A helix-borne tryptophan, with several lysines nearby and a strand just beyond, marks the site we are studying. The target is an EthD family reductase from Candidatus Bathyarchaeota, and the binder is a nanobody, numbered sequentially along its chain. Every structure and binding effect here is a model's prediction, not an experimental finding.

Target sequence: MPTVFVLSKLRPGVDPKKYEKWVQEYDYPTSKKLKSIIHYRAYKVKGALEGEPEYSYIEHIYVTDIEEYKKDLSTSVAKELLKQWSSFIGEAKVLFTEVIE

Starting nanobody: QVQLQESGGGLVQAGGSLRLSCAASGRTFGIYAMGWFRQAPGKEREFVTAIQLISDDTNYADSVKGRFTISRDNAKNTAYLQMNSLKPEDTAVYYCAGGGFLLSDDPGDARYWGQGTQVTVSS

Computed backbone of the complex, before any changes:
């Protein structure tokens, strides 16, 4: 099952509560409009076993197909979503993965 | 910090080709679009092309459509601009740009800029 993980942290000065409210009120409902997304959840990082965590959020995006997901990213709905997301996010890493059954 | 470094500029005769490269360096990336702008002497910086790094969606200025092709190699964090059928009016300093989600014809959408590489097309 193809899965996209996004590791991120906020731009300096961004209020985490405002970002998390945007995730709940805009990000989640808008992501449901993308046909390739089977399931999406964002996770707030609460700590690391050692030291300070490098990233503050992890997004788990379960998709039908990576190529269909990439096509969805070209839609006007996804472009607006990613534009708003990038206004909160200072750094991110996007990983394309496959489950080990 | 992300840094962008262009290479591949130079002097070429009209009708010729050049390939520009833009290497992005830095550990952390907030860049989902890379592209090229150019600036001729006495003119404002103008949009040339951009690519969205996740979807591979591309956009071109009308003046370069069919002659220029943008591509990328994510493993090398590098974008390429293949310039074919070059004309004297393509003479400019070419700047690599990196943006958060989209690069548009507005230079203000770029988060990062390269230092520029000169392209000169002689008649």
């Amino acid at each position: 099952m193809p899965t996209v993980f996004v590791l991120s942290k906020l731009r300096p000065g961004v209020d985490p509560k405002k970002y998390e409210k945007w995730v709940q009120e805009y990000d989640y409902p808008t992501s449901k409009k993308l046909k390739s997304i089977i399931h999406y959840r964002a996770y707030k990082v609460k700590g690391a076993l050692e030291g300070e965590p490098e990233y503050s959020y992890i997004e788990h995006i379960y998709v039908t197909d990576i190529e269909e997901y990439k096509k969805d990213l070209s839609t006007s709905v996804a472009k607006e979503l990613l534009k708003q997301w990038s206004s909160f996010i200072g750094e991110a890493k996007v990983l394309f993965t496959e489950v080990i059954e | 910090q992300v840094q962008l470094q262009e290479s591949g500029g130079g002097l070429v005769q009209a009708g010729g080709s050049l390939r520009l490269s833009c290497a992005a360096s830095g550990r952390t990336f907030g860049i989902y679009a890379m592209g090229w702008f150019r600036q001729a002497p006495g003119k404002e910086r103008e949009f040339v092309t951009a690519i969205q790094l996740i979807s591979d969606d591309t956009n071109y200025a009308d003046s370069v459509k069919g002659r220029f092709t943008i591509s990328r190699d994510n493993a090398k964090n590098t974008a390429y601009l293949q310039m074919n059928s070059l004309k004297p009016e393509d003479t400019a300093v070419y700047y690599c740009a990196g943006g958060g989600f989209l690069l548009s014809d507005d230079p203000g959408d770029a988060r990062y800029w390269g230092q520029g590489t000169q392209v000169t097309v002689s008649s």

Each candidate mutates the current lead, initially this nanobody, and replaces it only by faring better.

## F29S+F101Y

The starting nanobody has no reliable pose, so we cannot say what its F29 in CDR1 or F101 in CDR3 touches. Is F29S+F101Y predicted to bind worse? Yes, worse. It too lacks a reliable pose, leaving no contacts to explain why.

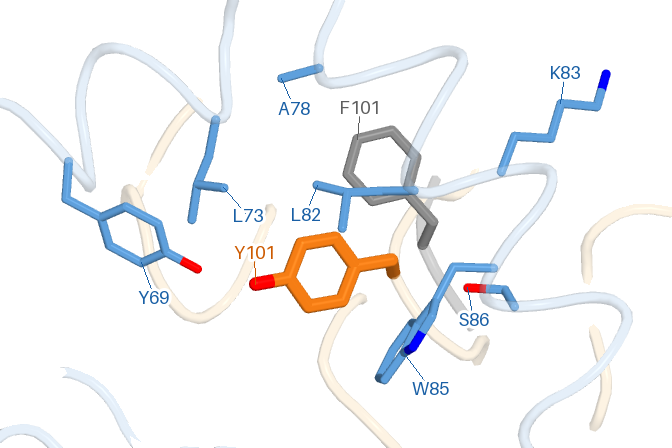
Binder mutation F101Y near target L82, K83 and W85, with the old side chain gray, the new one orange and target residues blue. Dashes in these pictures mark polar contacts in a single prediction; the text follows the consensus of the predictions, so the two can differ.

## F29S+Y32F+F101Y

Now include CDR1's Y32, whose contacts are equally unknown. Does F29S+Y32F+F101Y tend to improve or spoil predicted binding? It improves it and becomes the current lead.

F32 nestles against target W85, S86, I89, E91 and A92, while Y101 meets target K83. S29 hydrogen-bonds to target E91 and pairs backbones with A92. Only Y32F separates this candidate from the previous one, so removing that hydroxyl matters here, probably because the largely nonpolar patch suits a plain ring.

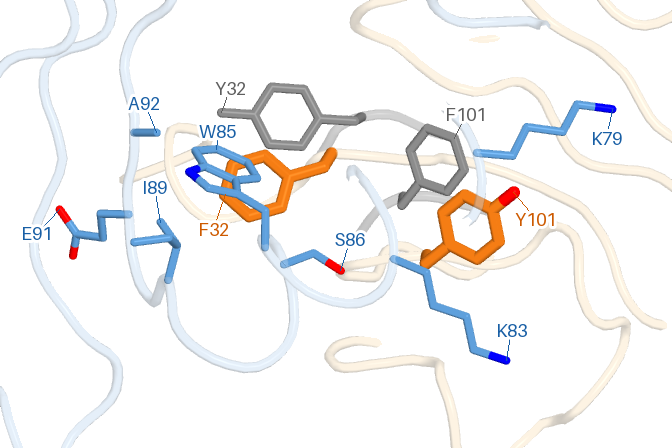
Y32F+F101Y with target K83, W85, I89 and A92.

## G30S+A110V

Binder G30 grazes target G90 and E91, and A110 in CDR3 has no lasting contact. Can we order G30S+A110V without worrying about losing binding? Yes, predicted binding improves, and both mutations carry forward. S30 grazes the same residues and V110 stays clear, so the contacts do not explain the gain.

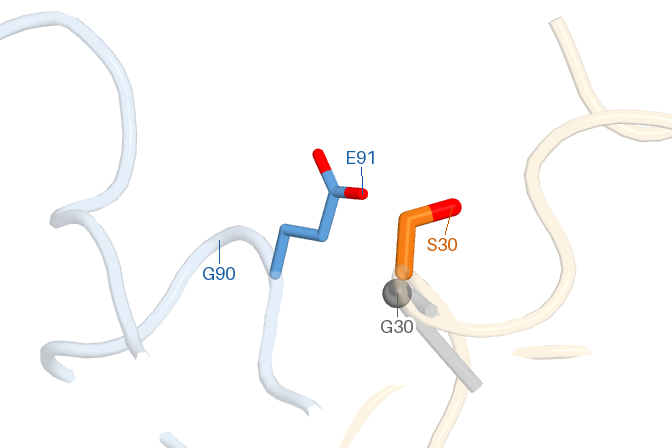
G30S beside target G90 and E91.

## F32S+Y101F

Binder F32 occupies the patch beside target W85. Y101 lies against target L82 and K83 and hydrogen-bonds to the K79 backbone. Would F32S+Y101F outcompete the current lead? No, it is predicted to lose badly, with no dependable pose. Losing either the ring at 32 or the hydroxyl at 101 could be responsible.

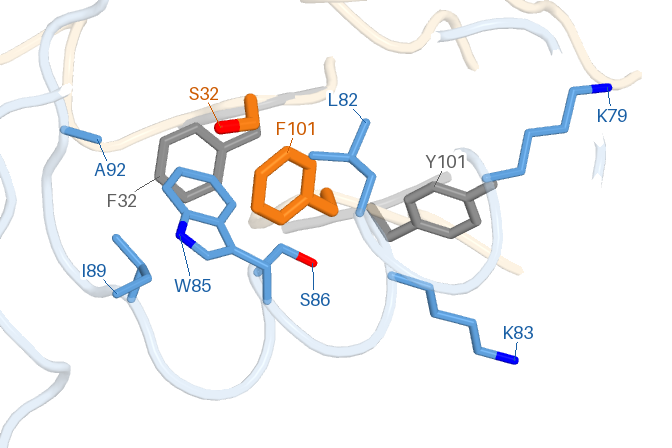
F32S+Y101F laid onto the earlier design's pose, with target K79, L82 and W85.

## D57E+P107E

In CDR2, D57 forms a salt bridge with target K79, while P107 in CDR3 makes no steady contact. Does D57E+P107E lose or gain predicted affinity? It gains, and becomes the current lead.

E57 keeps the bridge and also rests against target S74 and K79, and binder Y101 and L102 now lean on K79 too. Glutamate's extra reach may help enclose that lysine, although E107, still out of contact, could contribute indirectly.

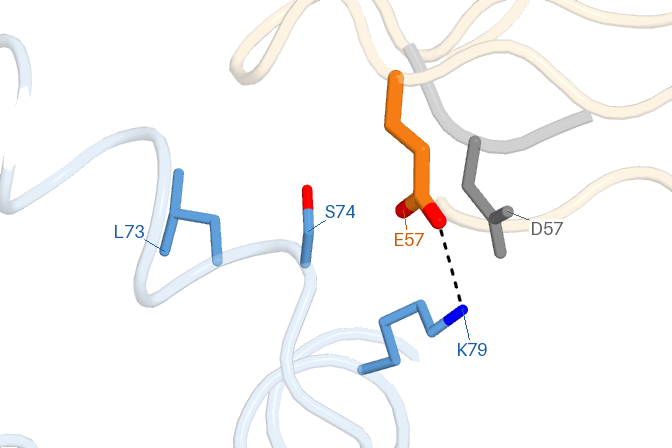
D57E with target L73, S74 and K79.

## S29F+F32S+Y101F

Binder S29 bonds to target E91 and A92 and touches K93, and F32 adjoins target W85. Y101 now lies along target K79 and L82, hydrogen-bonding to the L73 backbone and, through its own backbone, to S86. Is S29F+F32S+Y101F expected to bind worse? Yes, far worse, with no trustworthy pose. Three well-connected residues change together, so we cannot apportion the loss.

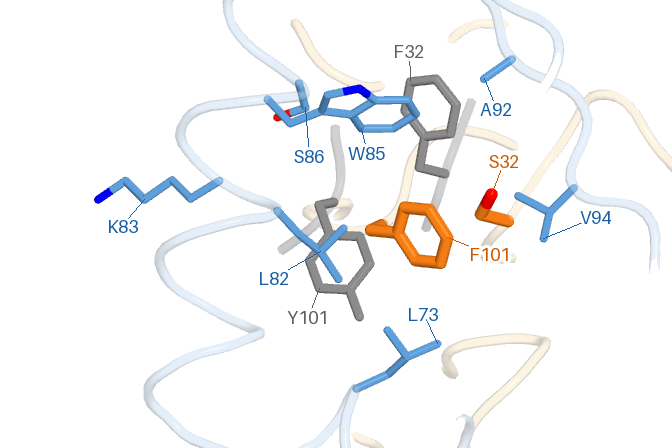
F32S+Y101F with target L73, L82, W85 and A92.

## F32Y+D109E

Binder F32 sits against target W85 and I89, while D109 in CDR3 only brushes target K83. Do the conservative mutations F32Y+D109E improve or spoil modelled binding? They spoil it severely, and the pose becomes uncertain. An unwelcome hydroxyl at 32 would fit the earlier benefit of Y32F, though D109E may share the blame.

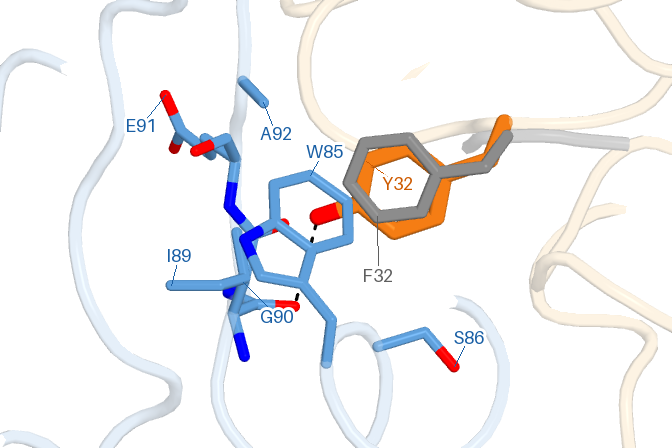
F32Y with target W85, I89 and A92.

## G100T+D109Y

In CDR3, G100 skims target S86 and D109 skims target K83. Can we order G100T+D109Y and expect binding to hold? No, predicted binding drops steeply, and no convincing pose remains. Such faint contacts explain little. Perhaps the loop needs glycine's flexibility, or cannot fit the added bulk.

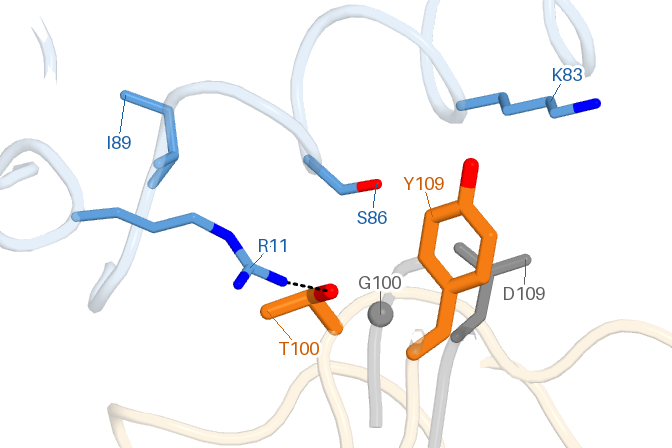
G100T+D109Y with target R11, K83, S86 and I89.

## F32I+Y101F

Binder F32 covers the patch by target W85, and Y101 bonds to the backbone of target L73. Would the more hydrophobic F32I+Y101F outcompete the current lead? No, it is predicted to fall far behind, without a reliable pose. Branched isoleucine may be a poor stand-in for a flat ring, or the missing hydroxyl at 101 may suffice.

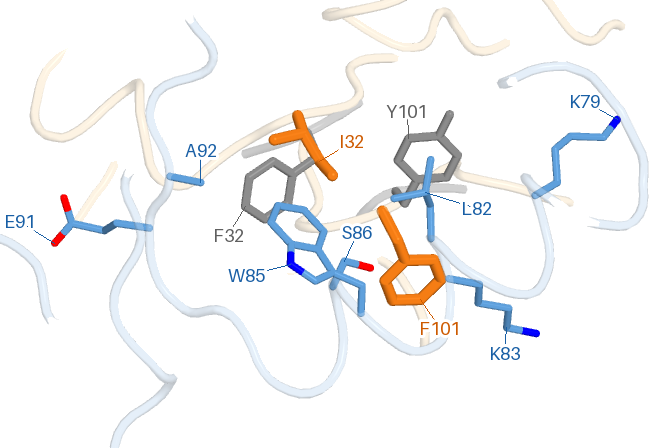
F32I+Y101F laid onto the earlier design's pose, with target K79, L82 and W85.

## S55V+E57M+Y101G

In CDR2, S55 touches target L73 and E57 pairs with target K79, which binder Y101 also flanks. Does S55V+E57M+Y101G lose or gain computed affinity? It loses heavily and finds no clear pose. Removing both the charge and the ring around K79 is a plausible cause, though no mutation is isolated.

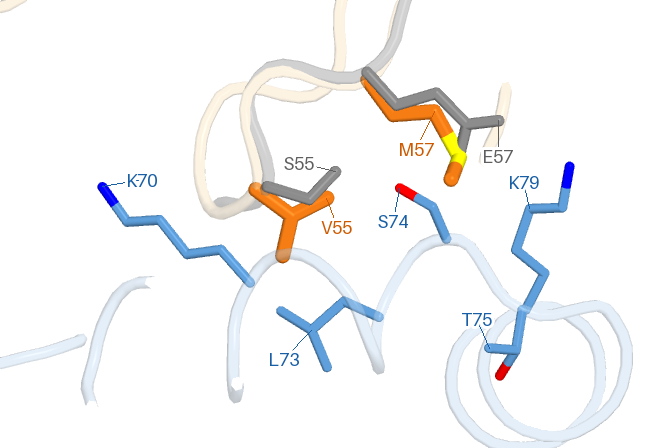
S55V+E57M laid onto the earlier design's pose, with target L73, S74 and K79.

## S29D+D109A

Binder S29 hydrogen-bonds to target E91, and D109 has just a glancing contact with target K83. Is S29D+D109A predicted to bind worse? Yes, much worse, with no dependable pose. Aspartate may repel E91. But every candidate that replaces D109 fares badly, so that residue could matter more than its contact suggests.

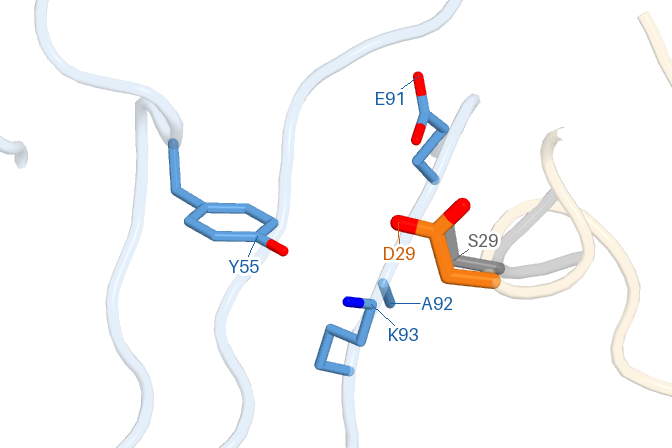
S29D laid onto the earlier design's pose, with target E91, A92 and K93.

## D56S+Y101D

CDR2's D56 forms a salt bridge with target K70, and binder Y101 reaches target L73, K79, L82 and S86. Does D56S+Y101D improve or spoil predicted binding? It spoils it badly.

S56 loses touch with the target, and D101 rests only against target K83. Binder S29 gains contact with target E91, but binder I54, E57 and L102 slip off target L73, S74 and K79, respectively. Even among lysines, a short acid seems unable to replace tyrosine's broad surface.

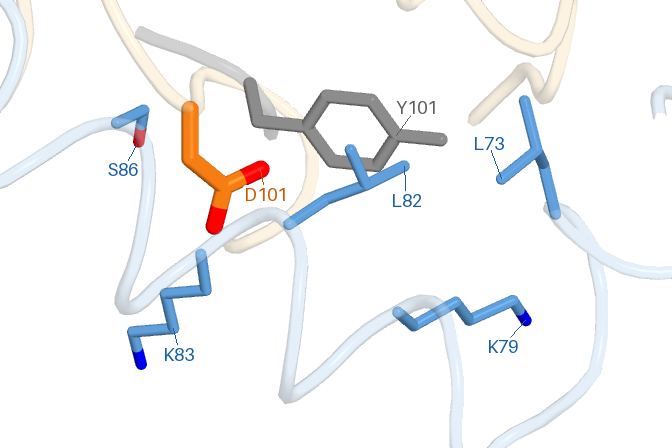
Y101D with target L73, K79, L82 and K83.

## D56G+S104D

Binder D56 pairs with target K70, while S104 in CDR3 has no lasting contact. Can we order D56G+S104D without worrying about losing binding? Yes, predicted binding holds about steady, so the current lead stays.

Neither new residue keeps contact with the target. Unless S104D compensates, the K70 bridge appears dispensable, which points to Y101D as the likelier cause of the previous loss.

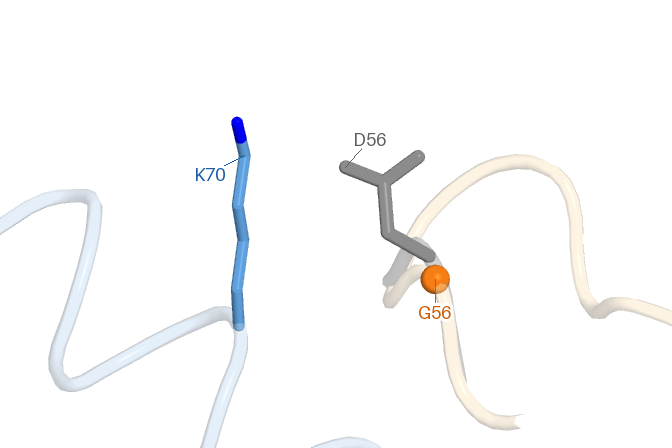
D56G beside target K70.

## F32M+D56Y+R111T

Binder F32 adjoins target W85, and D56 pairs with target K70. CDR3's R111 hydrogen-bonds to the backbones of target S86 and I89, despite the like charge of target R11 nearby. Would F32M+D56Y+R111T outcompete the current lead? No, it is expected to lose by a wide margin, with no reliable pose. Any relief from repulsion may be outweighed by losing the ring and arginine's bonds, or by bulk at 56.

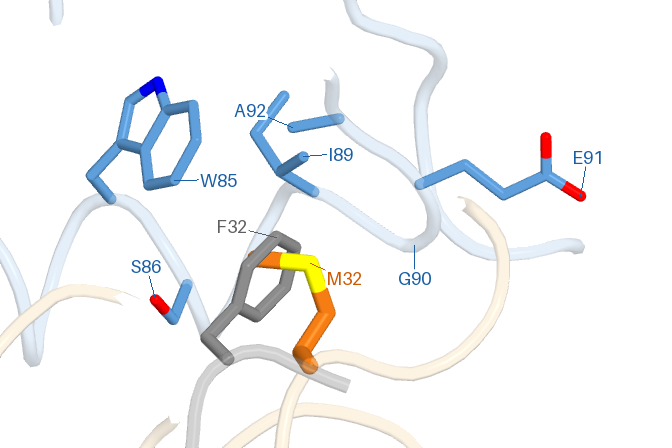
F32M with target W85, I89 and A92.

## S29F+S30H+Y101K

Binder S29 bonds to the target strand at E91 and A92, S30 grazes target G90 and E91, and Y101 flanks target K79. Does S29F+S30H+Y101K lose or gain predicted affinity? It loses a great deal, and its pose is uncertain. Larger side chains may crowd the strand, and K101 would bring positive charge near target K79 and K83.

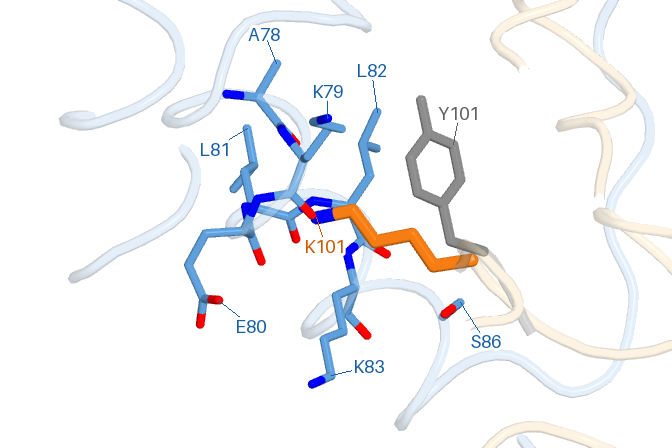
Y101K laid onto the earlier design's pose, with target K79, L82 and K83.

## S30T+F32Y

Binder S30 lightly meets target G90 and E91, and F32 lies against target W85 and I89. Is S30T+F32Y predicted to bind worse? Yes, far worse, with no convincing pose. Tyrosine at 32 again accompanies a loss, now with a different partner, strengthening the case against its hydroxyl without clearing S30T.

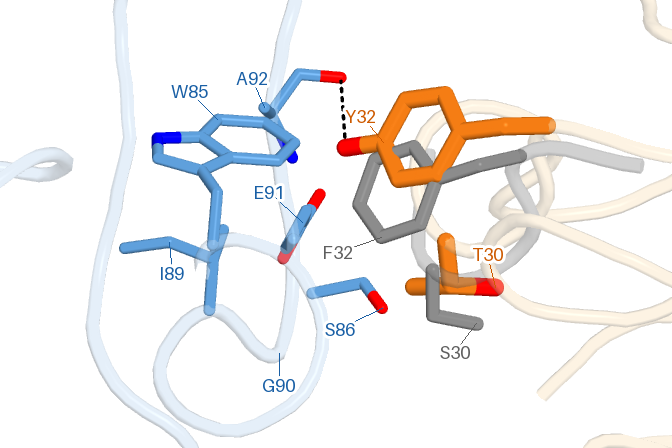
S30T+F32Y with target W85, I89, G90 and E91.

## What does this target want?

The best design carries F29S+G30S+Y32F+D57E+F101Y+P107E+A110V. It is predicted to bind far better than the starting nanobody, with moderate confidence in its interface.

Final sequence: QVQLQESGGGLVQAGGSLRLSCAASGRTSSIFAMGWFRQAPGKEREFVTAIQLISDETNYADSVKGRFTISRDNAKNTAYLQMNSLKPEDTAVYYCAGGGYLLSDDEGDVRYWGQGTQVTVSS

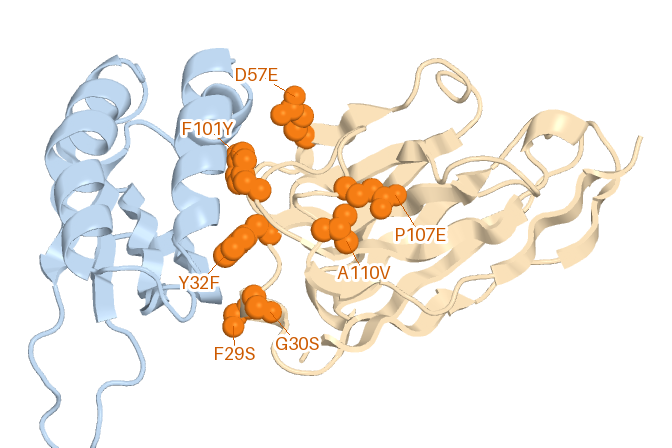
The final complex, with the target pale blue, the binder pale orange and side chains that differ from the start as orange spheres.

The predictions most clearly favor phenylalanine at binder position 32, against target W85, I89 and A92. They also favor tyrosine at 101, spanning target L73, K79 and L82, glutamate at 57 to meet target K79, and a small, neutral serine at 29 beside the target strand. These last three preferences rest on mutations made in combination.

Around that core, binder R27 forms a salt bridge with target E91, I54 rests on target L73 and V94, L102 lies along target K79 and K83, and R111 bonds to the target backbone. Their individual worth is untested, while the bridge from binder D56 to target K70 looks optional.

The predictions discourage a hydroxyl or a non-aromatic side chain at binder position 32, charge or loss of the ring at 101, and bulk or acid at 29. They also suggest caution with binder G100 and D109, however faint their contacts.